Target, Streptococcus beta-phosphoglucomutase: MKGFLFDLDGVIADTASYHFAAWQKLVASHFQKSLPNKLEEATKGVSREDSLKVILNYLNISVTEDEFQKLLDEKISYTLLLWRD

Starting antibody Fv (heavy chain H:, light chain L:, each numbered sequentially): VH: QVQLQQSGAELVRPGTSVKMSCKAAGYIFTDNDMGWIKQRPGHGLEWIGDIKPKNGKTNYNEKFKVKATLTADTSSVTAYMQLSSLTSEDSAIYYCTRVMSGIFEYWGQGTLVTVSA VL: DIVMTQSPSSLAMSVGQKVTLSCKSSQSLFDEKDPINDLAWYQQKPGQSPKMLVYFVNIRASGVPDRFIGSGSGTDFTLTISSVQAEDLADYFCQQSLGGRVTFGAGTKLELK

All structures and binding effects here are computed, not measured.

## Mutant 1

H:I103N changes CDR-H3 of the starting design, which has no reliable pose from which to read contacts. With it installed, the Fv is predicted to be a superior binder and becomes the current lead. H:N103 makes no lasting target contact, so the benefit is probably indirect, perhaps through loop conformation.

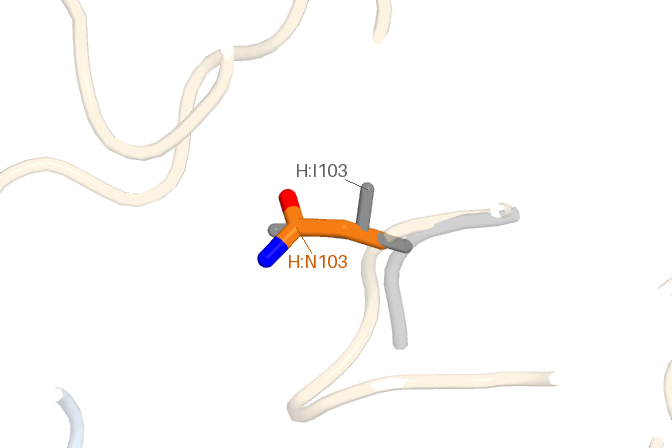
H:I103N, with the old side chain gray and the new orange; target residues, blue in close-ups, are too distant to appear. The close-ups each come from a single predicted structure, whose polar contacts are dashed; a bond that most other predictions lack is treated as absent in the text.

## Mutant 2

L:D34L/L:I36V/L:D38G alters CDR-L1. L:D34 lies against target P36, N37 and K38, hydrogen-bonding to the backbone of the last two. L:I36 touches target P36, K38 and Y58, and L:D38 salt-bridges to K38. Predicted affinity falls sharply, and no dependable pose remains. Removing two carboxylates beside the lysine is a likely cause.

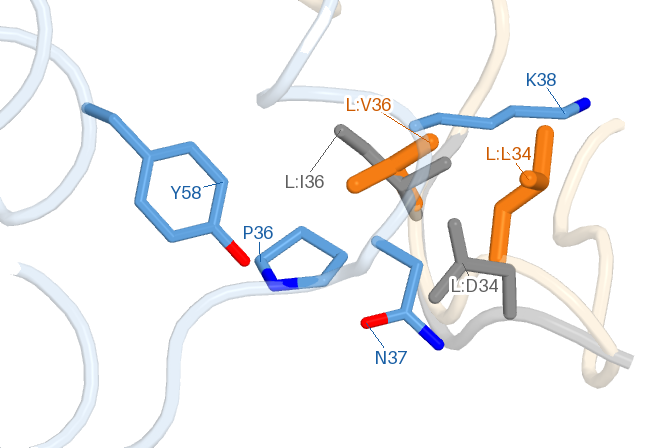
L:D34L/L:I36V overlaid on the earlier pose, with target P36, N37, K38 and Y58.

## Mutant 3

L:D34N/L:F56L neutralizes the same backbone-binding aspartate and removes a CDR-L2 ring resting on target K38 and L39. With these introduced, computed affinity drops steeply. The complex becomes uncertain, possibly because the lysine needs the nearby charge, the aromatic surface or both.

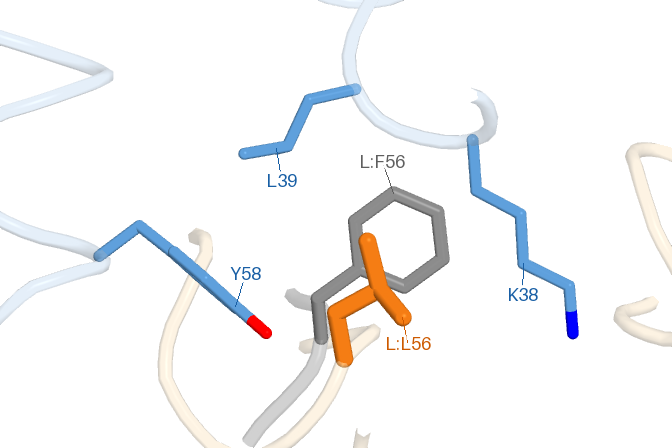
L:F56L beside target K38, L39 and Y58.

## Mutant 4

H:N32F/L:N58H/L:R60L spans CDR-H1 and CDR-L2. H:N32 hydrogen-bonds to target E41. L:N58 and L:R60 bond through their backbones to target N57, and L:N58 also to the Y58 backbone. The mutant is expected to bind more tightly and becomes the current lead.

H:F32 packs against target E41 and K44, while L:H58 bonds to the N57 and Y58 backbones and leans on Y58. L:L60 only grazes N57. H:D31 and L:D38 gain packing with target K44 and K38, respectively. The two new rings plausibly bury more surface, though no mutation is tested alone.

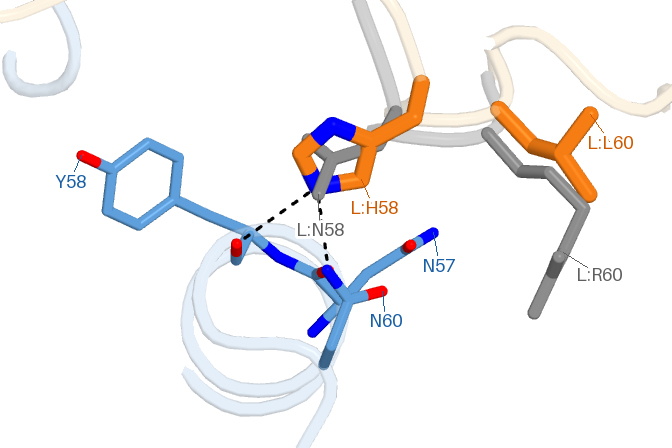
L:N58H/L:R60L with target N57, Y58 and N60.

## Mutant 5

H:F32Y/L:D38Y/L:F56R/L:L60Y changes the ring on target E41 and K44, the salt bridge to K38, the ring on K38 and L39, and a marginal N57 contact. It leaves the modelled hold far looser, without a credible pose. Removing an acid and adding arginine beside target K38 probably creates repulsion.

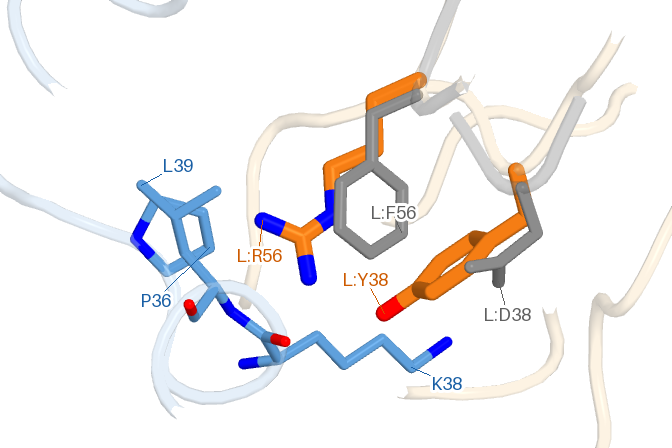
L:D38Y/L:F56R overlaid on the earlier pose, with target P36, K38 and L39.

## Mutant 6

H:S101Y/L:I59D replaces a CDR-H3 serine that nestles against target K38, bonding to its backbone and to E41, and a CDR-L2 isoleucine touching target N57 and Y58. The pair is a large predicted loss for binding, and the Fv cannot be placed reliably. Tyrosine may crowd the serine's site, while aspartate may be costly to bury against Y58.

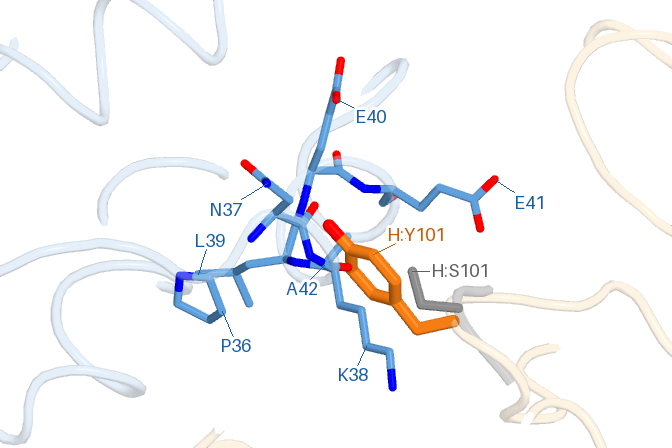
H:S101Y overlaid on the earlier pose, with target P36 through A42.

## Mutant 7

In L:P35R/L:Y55L, the original CDR-L1 proline brushes target P36 and Y58, and the framework tyrosine covers A42. With both mutations installed, the Fv is predicted to be a far inferior binder. No clear pose emerges. The proline may shape its loop, or leucine may cover A42 poorly.

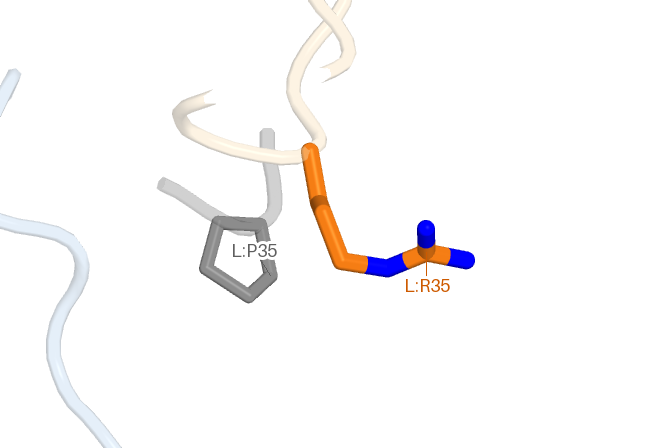
L:P35R, with no target residue near enough to draw.

## Mutant 8

H:F32E puts an acid in place of the ring lying against target E41 and K44. Through this single change, predicted affinity falls greatly, and the pose becomes unreliable. Although glutamate could pair with K44, lost packing and repulsion from E41 seem to dominate.

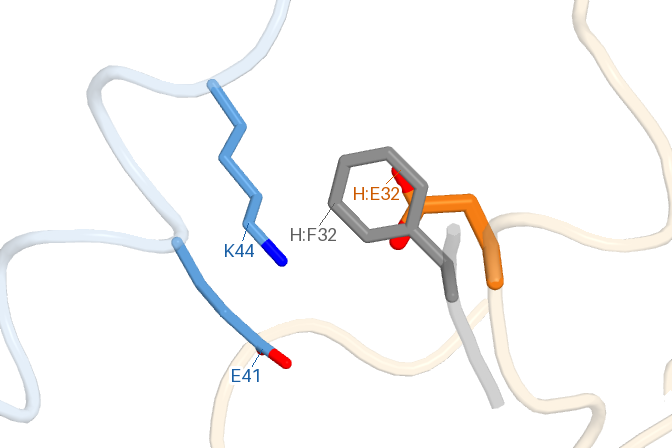
H:F32E beside target E41 and K44.

## Mutant 9

H:F32Y/L:L60R adds a hydroxyl to that same ring and restores arginine where leucine skims target N57. With these introduced, computed affinity declines. H:Y32 loses target E41 and scarcely reaches K44, and H:D31 also loses its K44 packing. L:R60 remains marginal, so a poorly accommodated hydroxyl is the likelier explanation.

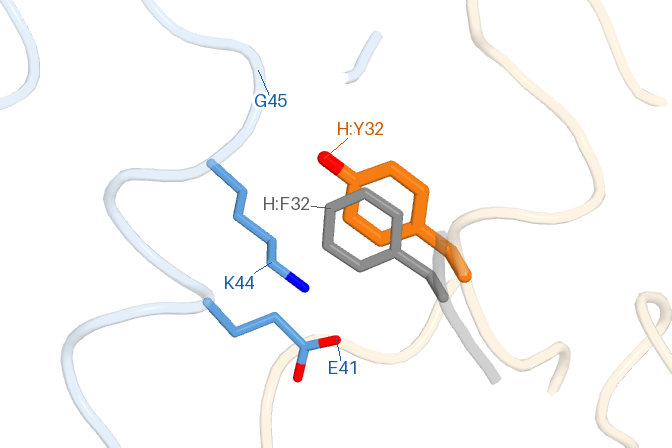
H:F32Y with target E41, K44 and G45.

## Mutant 10

L:Y55I/L:F56Y changes neighbouring rings, the first on target A42 and the second on K38 and L39. The mutant is expected to bind much less tightly. It has no trustworthy pose; L:55 may need a ring, or L:56 may lack room for a hydroxyl.

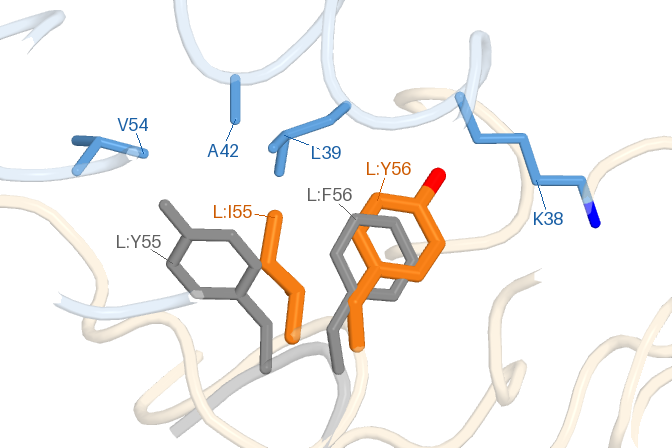
L:Y55I/L:F56Y with target K38, L39, A42 and V54.

## Mutant 11

L:Y55F/L:I59V trims a hydroxyl from the ring on target A42 and a methyl from the residue against N57 and Y58. It leaves the predicted hold tighter, making this the current lead. Both residues keep their partners, and the L:L60 backbone gains a hydrogen bond to target N57. Smaller side chains may let CDR-L2 settle closer.

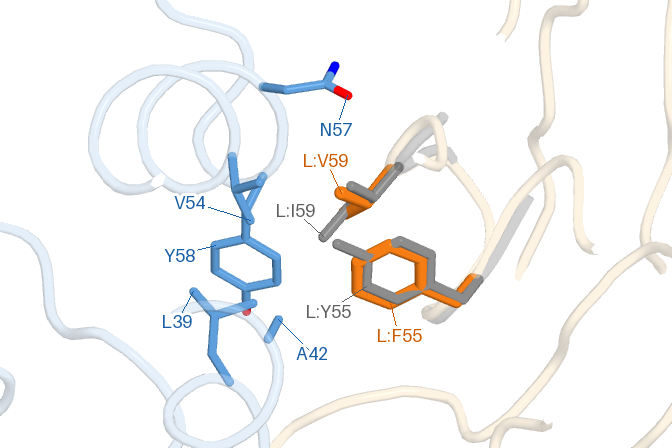
L:Y55F/L:I59V with target L39, A42, V54, N57 and Y58.

## Mutant 12

L:H58P/L:L60R replaces the histidine that touches target Y58 and bonds to the N57 and Y58 backbones, plus the leucine whose backbone bonds to N57. This is a large loss for modelled binding.

L:P58 hardly reaches either residue, whereas L:R60 keeps the backbone bond. H:S101 and L:F56 lose packing with target K38 and L39, respectively, though new contacts form with E41, Y58 and K38. Proline cannot donate hydrogen bonds and probably distorts the loop.

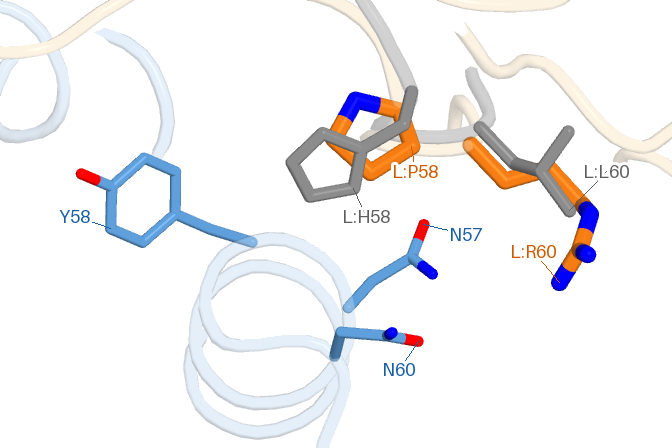
L:H58P/L:L60R with target N57, Y58 and N60.

## Mutant 13

L:D34E/L:D38E/L:R101K lengthens the acid against target P36, N37 and K38 and the acid salt-bridged to K38, and swaps a CDR-L3 arginine with no stable contact. The Fv is predicted to be a roughly equivalent binder, so the current lead stays.

L:E34 keeps the backbone bonds and adds a bond to target N37, but loses P36. L:E38 adds packing to its salt bridge, and L:K101 stays unengaged. These small changes may cancel.

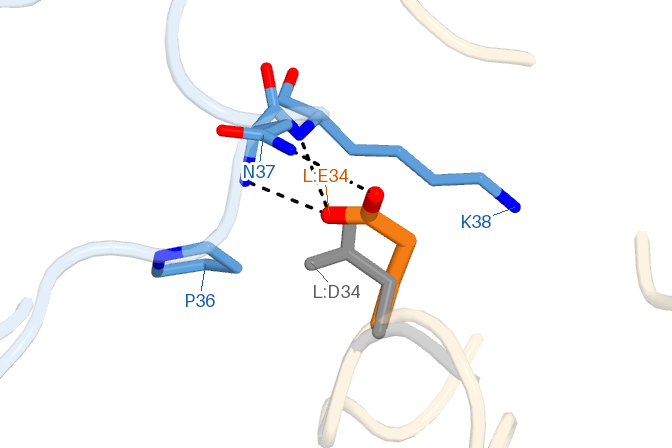
L:D34E with target P36, N37 and K38.

## Mutant 14

H:F32L/L:D34T replaces the ring on target E41 and K44 and the acid bonded to the N37 and K38 backbones. Computed affinity falls heavily, leaving no convincing pose. Leucine may lack the necessary flat surface, and threonine is probably a poor substitute for a carboxylate.

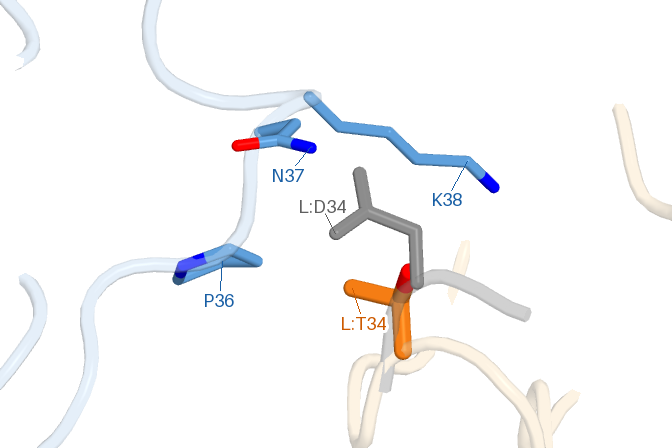
L:D34T with target P36, N37 and K38.

## Mutant 15

H:E105D/L:D34E/L:D38E/L:L60F shortens a CDR-H3 acid with no persistent contact, again lengthens both acids at target K38, and replaces the leucine backbone-bonded to N57. With these introduced, predicted affinity rises, and the mutant becomes the current lead.

L:E34 retains all the aspartate's contacts, L:E38 keeps the salt bridge, and both L:E38 and L:I36 gain packing against target K38. L:F60 keeps the backbone bond, and H:D105 stays unengaged. Since the same glutamates bring no net gain in mutant 13, the accompanying mutations probably matter, though the contacts do not show how.

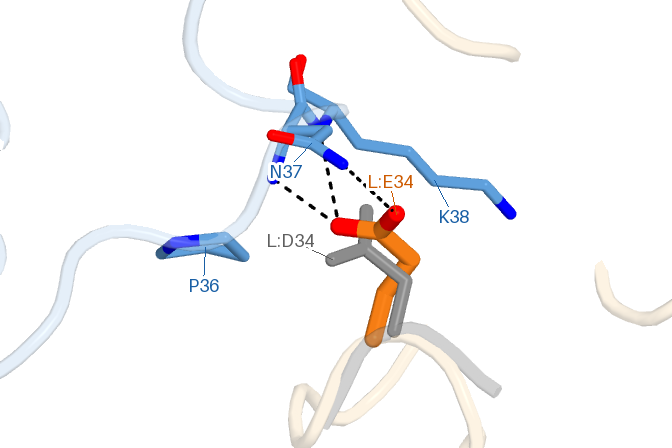
L:D34E beside target P36, N37 and K38.

## Final design and what the target favors

Mutant 15 is the best overall, with a confidently modelled interface and far better predicted binding than the start. It carries H:N32F/H:I103N/H:E105D/L:D34E/L:D38E/L:Y55F/L:N58H/L:I59V/L:R60F.

Final sequence: VH: QVQLQQSGAELVRPGTSVKMSCKAAGYIFTDFDMGWIKQRPGHGLEWIGDIKPKNGKTNYNEKFKVKATLTADTSSVTAYMQLSSLTSEDSAIYYCTRVMSGNFDYWGQGTLVTVSA VL: DIVMTQSPSSLAMSVGQKVTLSCKSSQSLFDEKEPINELAWYQQKPGQSPKMLVFFVHVFASGVPDRFIGSGSGTDFTLTISSVQAEDLADYFCQQSLGGRVTFGAGTKLELK

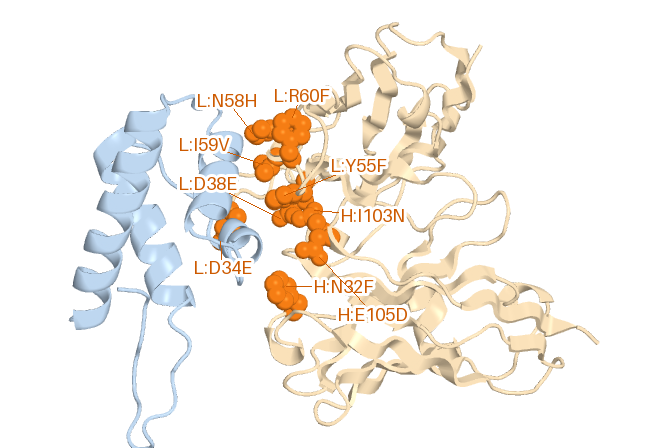
The final complex, with the target pale blue, the binder pale orange and side chains that differ from the start as orange spheres.

The predictions favor surrounding target K38 with acids and nonpolar surface. L:D31 and an acid at L:38 form salt bridges, an acid at L:34 binds the backbone, and L:I36 and L:F56 supply packing. Aspartate and glutamate both serve at L:34 and L:38. Small, polar H:S101 links target K38 and E41.

Around target E41, A42 and K44, they favor phenylalanine at H:32 and a ring at L:55, supported by H:D31 and H:M100. At target N57 and Y58, they favor a hydrogen-bonding ring at L:58 and a compact hydrophobe at L:59. L:60 bonds through its backbone and accepts varied side chains.

The clearest thing to avoid is glutamate at H:32. Combined mutations also argue against tyrosine or leucine there, removing the acids near target K38, replacing L:F56 or L:P35, aliphatic residues at L:55, bulk at H:101, proline at L:58 and aspartate at L:59.